Side-chain substitutions in a minibinder against a Dabb family protein

A β-sheet face bordered by loops poses a mixed chemical problem: a binder must cover nonpolar side chains while accommodating the charges and backbone groups among them. The target here is a Dabb family protein from Mycobacteriales, and the binder is a helical protein of 92 residues. All structures and outcomes are computed predictions, and real binding may differ.

Target sequence: TSHTPPPARHQGAPSPAGYAEPARIYRALLVAVDPRTDPAQVATFESETAAMPDYIHTIGASQLSRDDSGSGWTHVWEQEFTDLDGLTGPYMTHPYHWAHIDRWFDPERGSKIVTRLCHSFGALAWPVLPAT

Starting binder sequence: MLSDREVDEIAFLILIVFALARLRPERAKEIKEQIKKRYGLDDEGFKAFVEELKRELSGAVELPDDMSPEEAQDIINKLRNVRFSRLRRRRR

Predicted structure:
């Protein structure tokens, strides 16, 4: 554009294009589960989410943690993918993702319990999460 | 000396640390320590990087004490290159 394009350091999350090998993708998500949700439903959501790497092999690491701050956000979910294609392809299109994850976010697919979601991701040369 | 790629990696992770600071302070501290170890930064070097990041953001956001997750995400979005924008959509 005719505007000042951002310098490389101002472009946000690191780009995978600059790596000699396919860059790992680190992703962090903040999740708000409706506080009125039955605790058994929350436990099922957590269990199904934690099991994703068993089905979606481009997930190199995953960690779901409860938030203890009382901020309205209830969970922090961190993920690492083998490369960008692993996130945009197998992860997003996997039947497990559709059947066991989307059901918590979309009332047409199941019992929507998640009311807010924020996330970001970027390429890193090293793992932030321990391998699963 | 840090490469441009390493600078981008550190900036991204620092914004994650700020986003997590209230929600998961122990995890935010762990990531901060990982940054310092991985990039060879001591406490002074880390603080200097944070001050440079604040300056590059042109003072648009007061970091880090009470940054909300939405504010942190807005800053990260402003720092992303275009190629990643489609992958930041909400889960369906």
């Amino acid at each position: 554009t005719s505007h000042t394009p951002p310098p490389a350091r101002h472009q946000g999350a690191p780009s995978p294009a600059g790596y000699a090998e396919p860059a790992r993708i680190y992703r962090a998500l903040l999740v708000a589960v409706d506080p009125r949700t039955d605790p058994a439903q929350v436990a099922t959501f957590e269990s199904e989410t934690a099991a994703m790497p068993d089905y979606i092999h481009t997930i190199g690491a995953s960690q779901l943690s409860r938030d203890d701050s009382g901020s309205g956000w209830t969970h922090v979910w961190e993920q690492e993918f083998t490369d960008l294609d692993g996130l945009t392809g197998p992860y997003m299109t996997h039947p497990y993702h559709w059947a066991h994850i989307d059901r918590w976010f979309d009332p047409e697919r199941g019992s929507k319990i998640v009311t807010r979601l924020c996330h970001s991701f970027g390429a890193l040369a090293w793992p932030v999460l321990p391998a699963t | 000396m840090l490469s441009d790629r390493e600078v981008d990696e550190i900036a991204f992770l620092i914004l994650i640390v700020f986003a997590l600071a209230r929600l998961r302070p122990e995890r935010a501290k762990e990531i901060k320590e990982q940054i310092k170890k991985r990039y060879g930064l001591d406490d002074e070097g880390f603080k200097a990087f944070v001050e440079e990041l604040k300056r590059e953001l042109s003072g648009a956001v007061e970091l880090p004490d009470d940054m909300s997750p939405e504010e942190a995400q807005d800053i990260i979005n402003k720092l992303r290159n275009v190629r990643f924008s489609r992958l930041r959509r909400r889960r369906r």

Initially, binder helix 1 lies across the target's strands, helix 2 meets the loop carrying target Trp126, and helix 4 reaches target Trp73 and Arg116. Each round modifies the parent, the best design so far. Substitutions always refer to the binder.

In round 1, Ile16→Ala is predicted to diminish affinity sharply. The isoleucine, in helix 1, packs against target Tyr26, whereas the alanine variant cannot be placed on the target with confidence. A methyl group is probably too small to cover the aromatic ring. Ile16 stays.

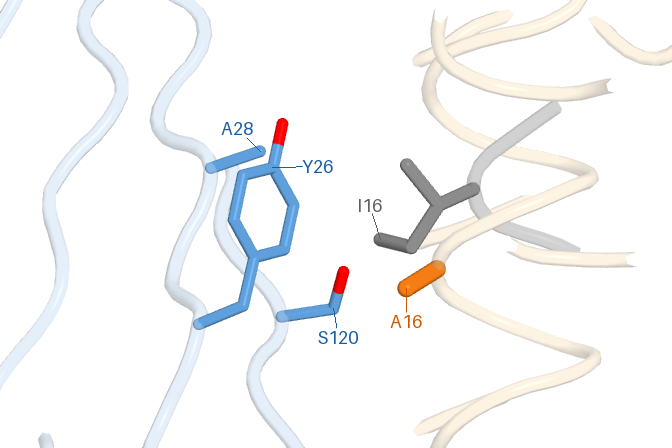
Ile16→Ala near target Tyr26, Ala28 and Ser120, with the old side chain gray, the new one orange and target residues blue. Here and below, any dashes link polar atoms that lie close in one sampled model; the text goes by what most predictions agree on, which may be fewer bonds.

In round 2, predicted binding after Gln34→Met is on par with the parent's. This helix 2 glutamine rests on target Trp126 and hydrogen-bonds to the backbone of target Val128. Methionine gives up the bond but packs against both residues, and the binder shifts, bringing its Gln73 against target Cys118. The added packing may offset the lost bond. The parent is unchanged.

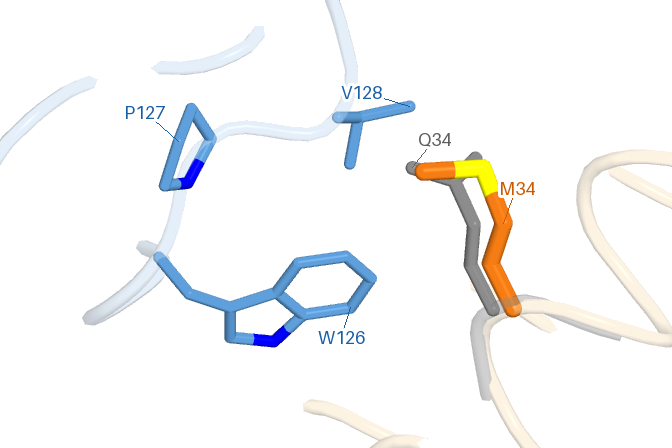
Gln34→Met beside target Trp126, Pro127 and Val128.

Round 3 tests Leu20→Ile + Ile76→Ala, with a predicted gain of affinity. Position 20, in helix 1, keeps its contact with target Val76. In helix 4, Ile76 grazes target Gly12, Ala13 and Ser120, and alanine grazes only Ser120. Binder Leu13 newly meets target Tyr26, and binder Ile16 meets target Ala28. Helix 1 may sit more snugly, but neither substitution can be credited alone. Both are carried forward.

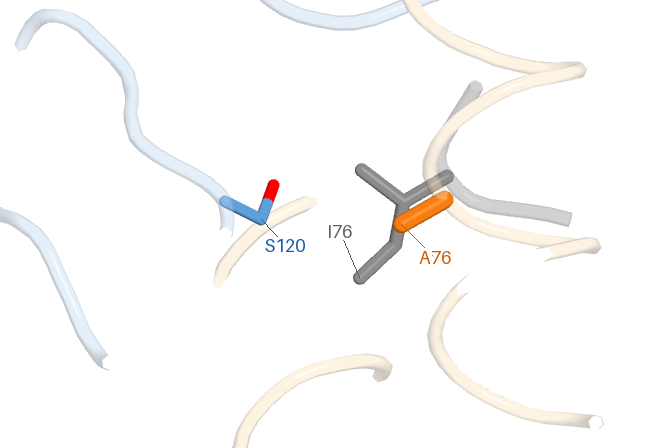
Ile76→Ala next to target Ser120.

With Arg27→Gln + Tyr39→Trp in round 4, the binder is expected to underperform the parent by a wide margin. In helix 2, Arg27 forms a salt bridge with target Glu78, and Tyr39 packs and hydrogen-bonds with target Trp126. Neutral glutamine only brushes Glu78 and its surroundings, tryptophan finds no stable partner, and the binder docks differently. Either loss could be responsible, and the pair is discarded.

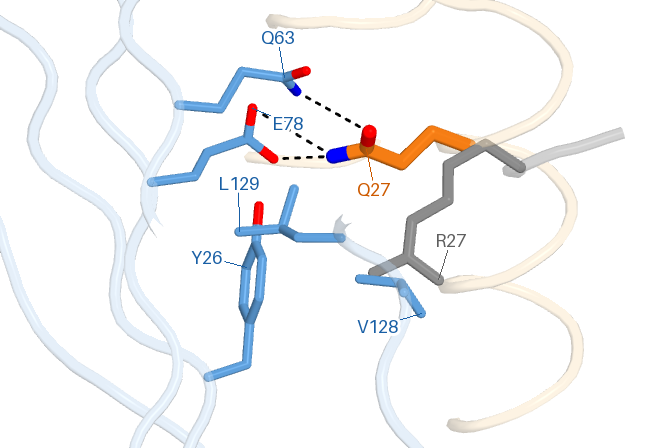
Arg27→Gln near target Gln63, Glu78, Val128 and Leu129, with the parent superposed on the new pose.

Given Ile20→Tyr in round 5, the binder is predicted to bind more strongly. Isoleucine reaches only target Val76, whereas tyrosine spans target Ala28, Leu30, Val76 and Glu78 and hydrogen-bonds to target Tyr26. A broad ring tipped with a hydroxyl appears well matched to this largely nonpolar patch with polar edges.

The pose also shifts. Binder Glu70 gains a hydrogen bond to target Trp73, while binder Gln73 bonds to the backbone of target Ala28 and packs against target Leu30. The helix 1 contacts gained in round 3 disappear, as does one between binder Phe12 and target Ser120. This variant becomes the parent.

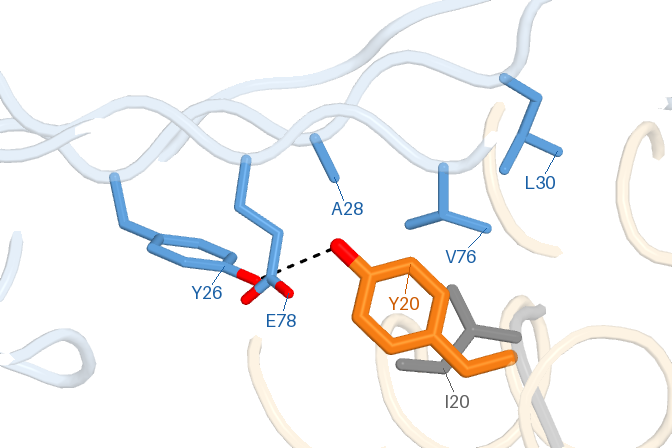
Ile20→Tyr among target Tyr26, Ala28, Leu30, Val76 and Glu78.

In round 6, Arg80→Lys + Arg83→Tyr seems to weaken predicted affinity greatly. Arg80, in helix 4, lies against target Phe121 and hydrogen-bonds to its backbone. Lysine keeps the charge but lacks the flat guanidinium group, and it contacts target His10 instead. Loop residue Arg83 only skims target Ala17, and tyrosine there has no lasting contact. The binder shifts and loses the Glu70 and Gln73 hydrogen bonds gained in round 5. The pair, whose effects this round cannot separate, is dropped.

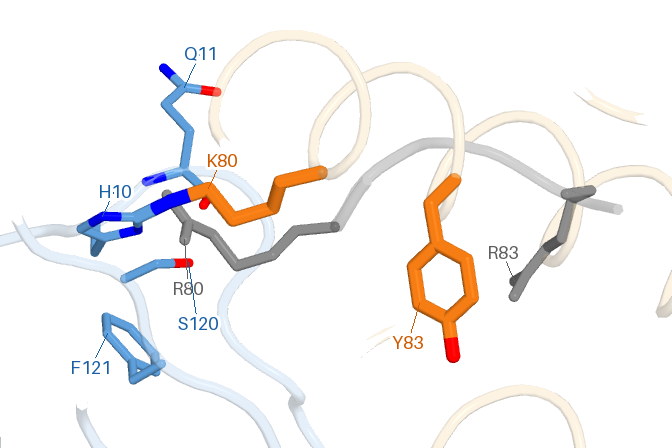
Arg80→Lys + Arg83→Tyr with target His10, Gln11, Ser120 and Phe121, the parent superposed on the new pose.

In round 7, computed binding after Arg38→Asn matches that of the parent. Both side chains pack against target Trp126 from helix 2, suggesting that this contact needs neither arginine's length nor its charge. The parent is retained.

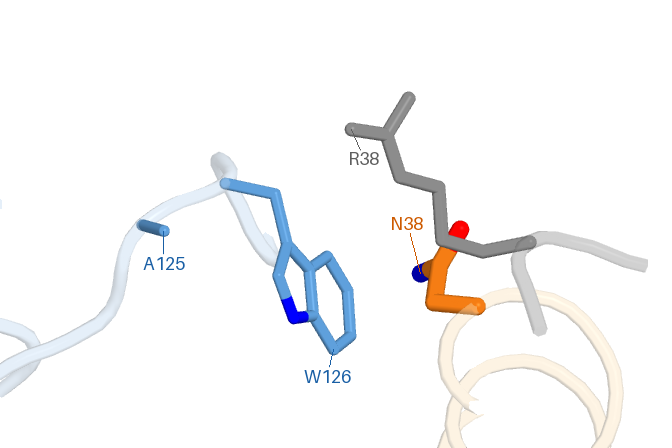
Arg38→Asn beside target Ala125 and Trp126.

Round 8 returns to Gln34→Met, and the prediction is a large loss of affinity. As before, methionine packs against target Trp126 and Val128, forfeits the backbone hydrogen bond and shifts the pose. This time binder Arg27 loses its packing on target Glu78, and the hydrogen bonds from binder Glu70 to target Trp73 and from binder Gln73 to target Ala28 break. A substitution that was neutral earlier may be costly now because this parent has those bonds to lose. Gln34 stays.

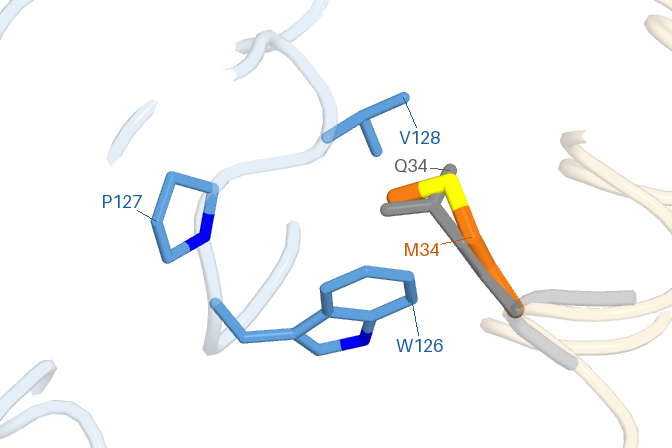
Gln34→Met at target Trp126, Pro127 and Val128, with the parent superposed on the new pose.

With Arg5→Phe in round 9, the binder is expected to fall far behind the parent. Arg5, early in helix 1, packs against target Tyr19. Phenylalanine keeps that contact and adds target Ala23, Ala123, Leu124 and Ala125. Elsewhere, binder Leu13 and Arg27 reach target Val128, and binder Gln73 trades its hydrogen bond to target Ser120 for one to the backbone of target His119. Binder Glu70 loses its bond to target Trp73. More local packing thus need not help, perhaps because it disturbs distant contacts. Arg5 is kept.

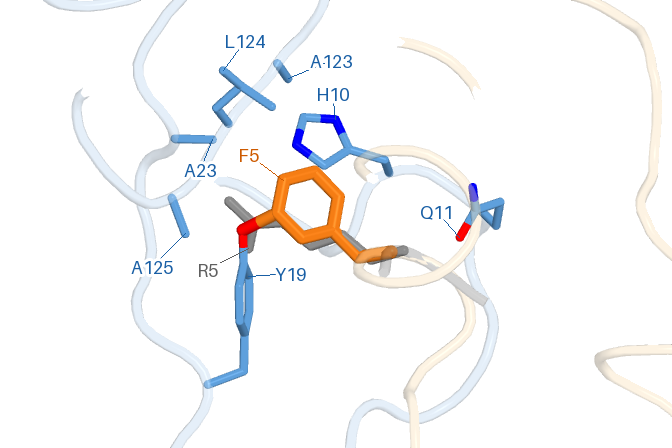
Arg5→Phe near target Tyr19, Ala23, Ala123, Leu124 and Ala125, with the parent superposed on the new pose.

Carrying Phe12→Met + Tyr20→Asp in round 10, the binder is predicted to bind far less strongly. Phe12, in helix 1, ordinarily covers target Tyr26, Phe121 and Gly122, but the variant has no reliable placement. Two aromatic rings are removed at once, and aspartate would put a negative charge on a nonpolar patch beside target Glu78. Either change could be harmful, and neither is kept.

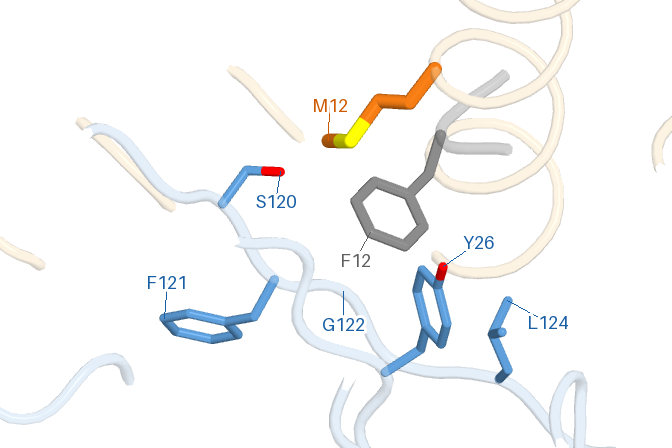
Phe12→Met near target Tyr26, Phe121 and Gly122, with the variant superposed on the parent's pose.

In round 11, Ile16→Met + Arg24→Pro appears to reduce computed affinity severely. Methionine still contacts target Tyr26. Arg24, in the loop after helix 1, hydrogen-bonds to target Ser65 and packs against it and target Val76, whereas proline scarcely reaches Ser65. The binder adopts another pose. Proline may distort the loop, although a poorer fit of methionine cannot be excluded. The parent stands.

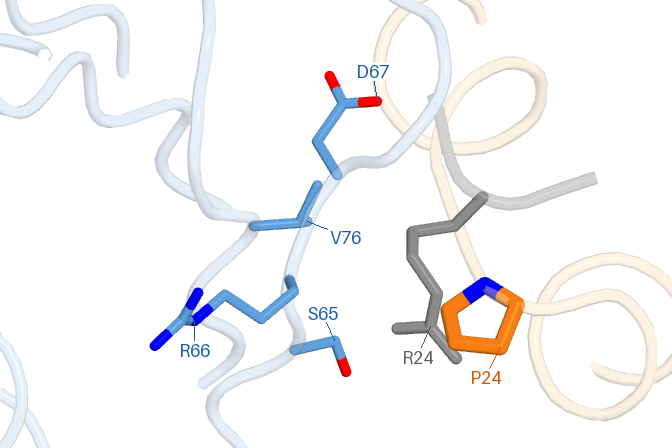
Arg24→Pro beside target Ser65, Arg66, Asp67 and Val76.

In round 12, predicted binding after Tyr20→Lys + Glu70→Ile is far worse than the parent's, and no dependable pose emerges. Lysine replaces the ring that covers the sheet with a flexible, charged chain. In helix 4, isoleucine can form neither Glu70's salt bridge with target Arg116 nor its hydrogen bond to target Trp73. Both losses plausibly contribute, and the pair is set aside.

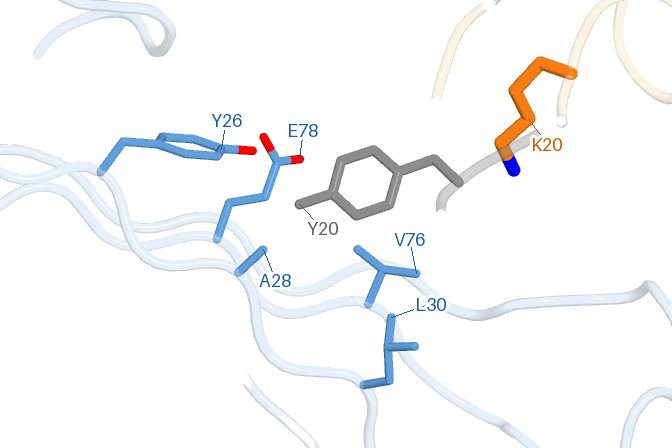
Tyr20→Lys among target Tyr26, Ala28, Leu30, Val76 and Glu78, with the variant superposed on the parent's pose.

Round 13 tests Arg83→Tyr alone, with a large predicted loss of affinity. Arginine makes only a glancing contact with target Ala17, and tyrosine makes no steady one, so the local contacts do not explain the result. Farther away, binder Glu70 separates from target Trp73 and binder Arg24 loses its packing on target Ser65. Since this substitution is damaging by itself, round 6 cannot be blamed specifically on Lys80. Arg83 stays.

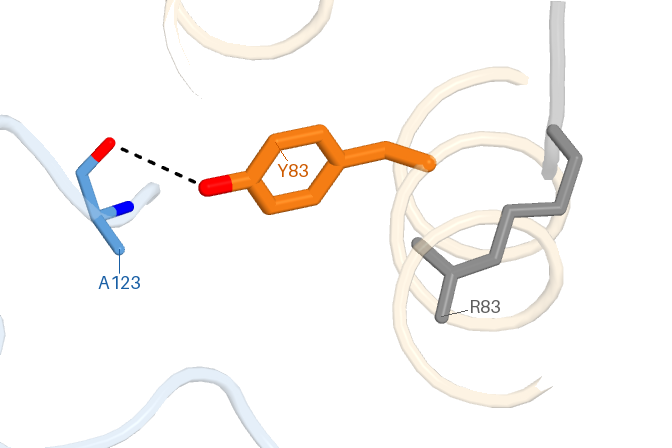
Arg83→Tyr with target Ala123, the parent superposed on the new pose.

With Arg24→Val + Arg38→Glu in round 14, the binder is expected to track the parent closely. Valine gives up target Ser65 but retains target Val76, and glutamate still packs against target Trp126 despite the reversed charge. Binder Arg27 loses its packing on target Glu78. The hydrogen bond to Ser65 therefore seems dispensable, at least in this combination, so its loss alone is unlikely to explain round 11. The parent is unchanged.

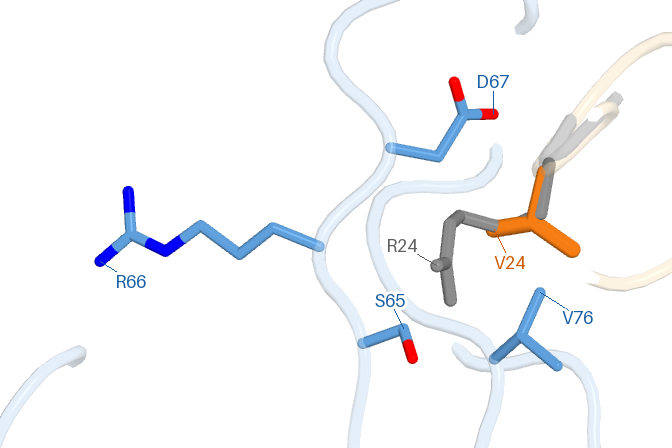
Arg24→Val beside target Ser65, Arg66, Asp67 and Val76.

Given Glu9→Asn + Arg80→Ala in round 15, the binder is predicted to bind much more weakly, and its position becomes uncertain. Glu9, in helix 1, hydrogen-bonds to target Tyr19 and the backbone of target Ala125 while packing against target Leu124. The shorter, neutral asparagine may not bridge these groups, and alanine cannot reproduce Arg80's bond to target Phe121. Their separate costs are unknown, and both are rejected.

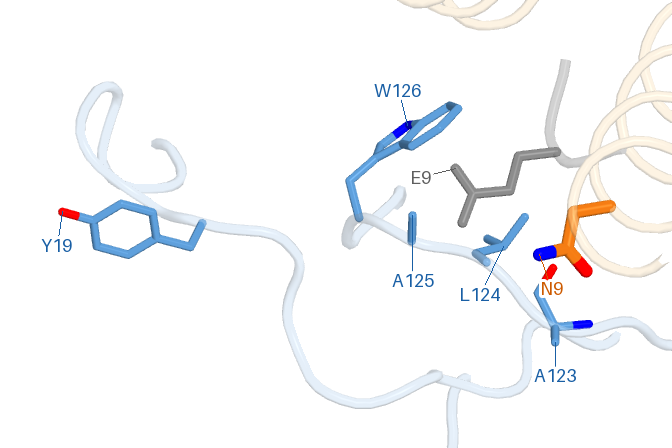
Glu9→Asn near target Tyr19, Leu124, Ala125 and Trp126.

In round 16, Ser68→Thr is predicted to lower affinity steeply. Neither residue makes stable contact with the target from this loop. Nevertheless, binder Tyr20, Glu70 and Gln73 lose their hydrogen bonds to target Tyr26, Trp73 and Ala28, respectively, while binder Arg5 gains one to the backbone of target Gly18. Threonine's branching may alter the loop leading into helix 4, but the contacts do not establish a cause. Ser68 stays.

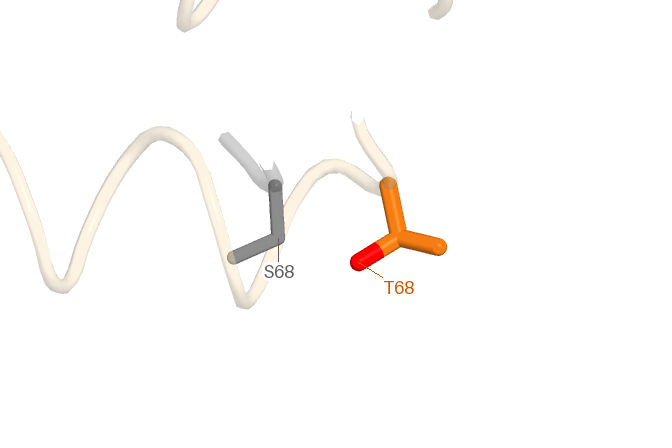
Ser68→Thr, with no target residue close enough to be drawn.

In round 17, modelled binding after Arg5→Glu + Arg80→Leu falls far below the parent's. Glutamate leaves target Tyr19 and only brushes target Ala17, while leucine leaves target Phe121 and grazes target Ser120. The binder shifts, breaking the hydrogen bonds from its Glu70 to target Trp73 and from its Gln73 to target Ser120. Losing either arginine could loosen the fit, and the pair is not adopted.

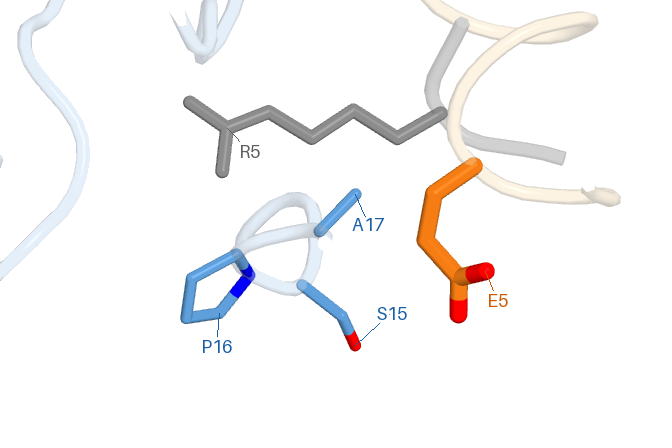
Arg5→Glu near target Ser15, Pro16 and Ala17, with the parent superposed on the new pose.

The best design overall comes from round 5 and differs from the start by Leu20→Tyr + Ile76→Ala. It is predicted to bind far better than the starting binder, with a confidently modelled interface.

Final binder sequence: MLSDREVDEIAFLILIVFAYARLRPERAKEIKEQIKKRYGLDDEGFKAFVEELKRELSGAVELPDDMSPEEAQDIANKLRNVRFSRLRRRRR

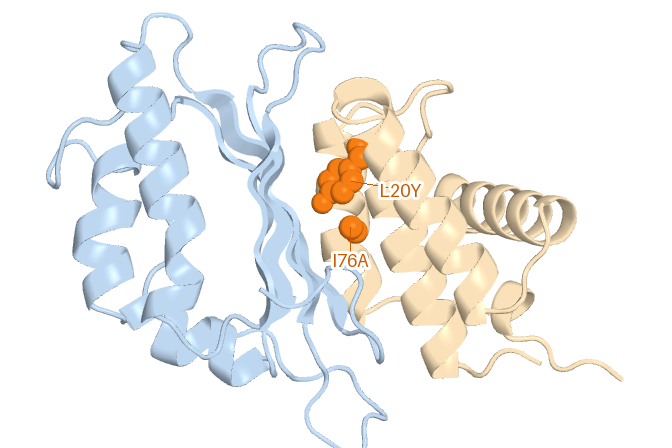
The final complex, with the target pale blue, the binder pale orange and side chains that differ from the start shown as orange spheres.

The predictions favor a binder that covers the target's sheet with substantial nonpolar and aromatic side chains. The clearest preferences are tyrosine at binder position 20, reaching from target Tyr26 to Leu30 and Val76, and isoleucine over alanine at position 16. Binder Phe12, Leu13 and Leu23 extend this surface, although none is tested alone.

Around that core, the favored design pairs binder Glu9 with target Tyr19 and Ala125, binder Arg27 with target Glu78, and binder Gln34 and Tyr39 with the target's Trp126 loop. From helix 4, Glu70 meets target Trp73 and Arg116, while Gln73, Asn77 and Arg80 hydrogen-bond to the target backbone. Support for most of these polar pairings is indirect, but the bond from binder Glu70 to target Trp73 is repeatedly absent from variants predicted to be much weaker.

Binder position 38 appears tolerant, and position 24 accepts valine alongside Glu38. The predictions disfavor Phe5, Ala16, Thr68, Tyr83 and, once Tyr20 is present, Met34. Charge at position 20, proline at 24 and replacement of Arg80 are also suspect, though each is seen only in combination. Overall, they favor filling the patch on the sheet while preserving the surrounding hydrogen bonds, which even residues outside the interface can disturb.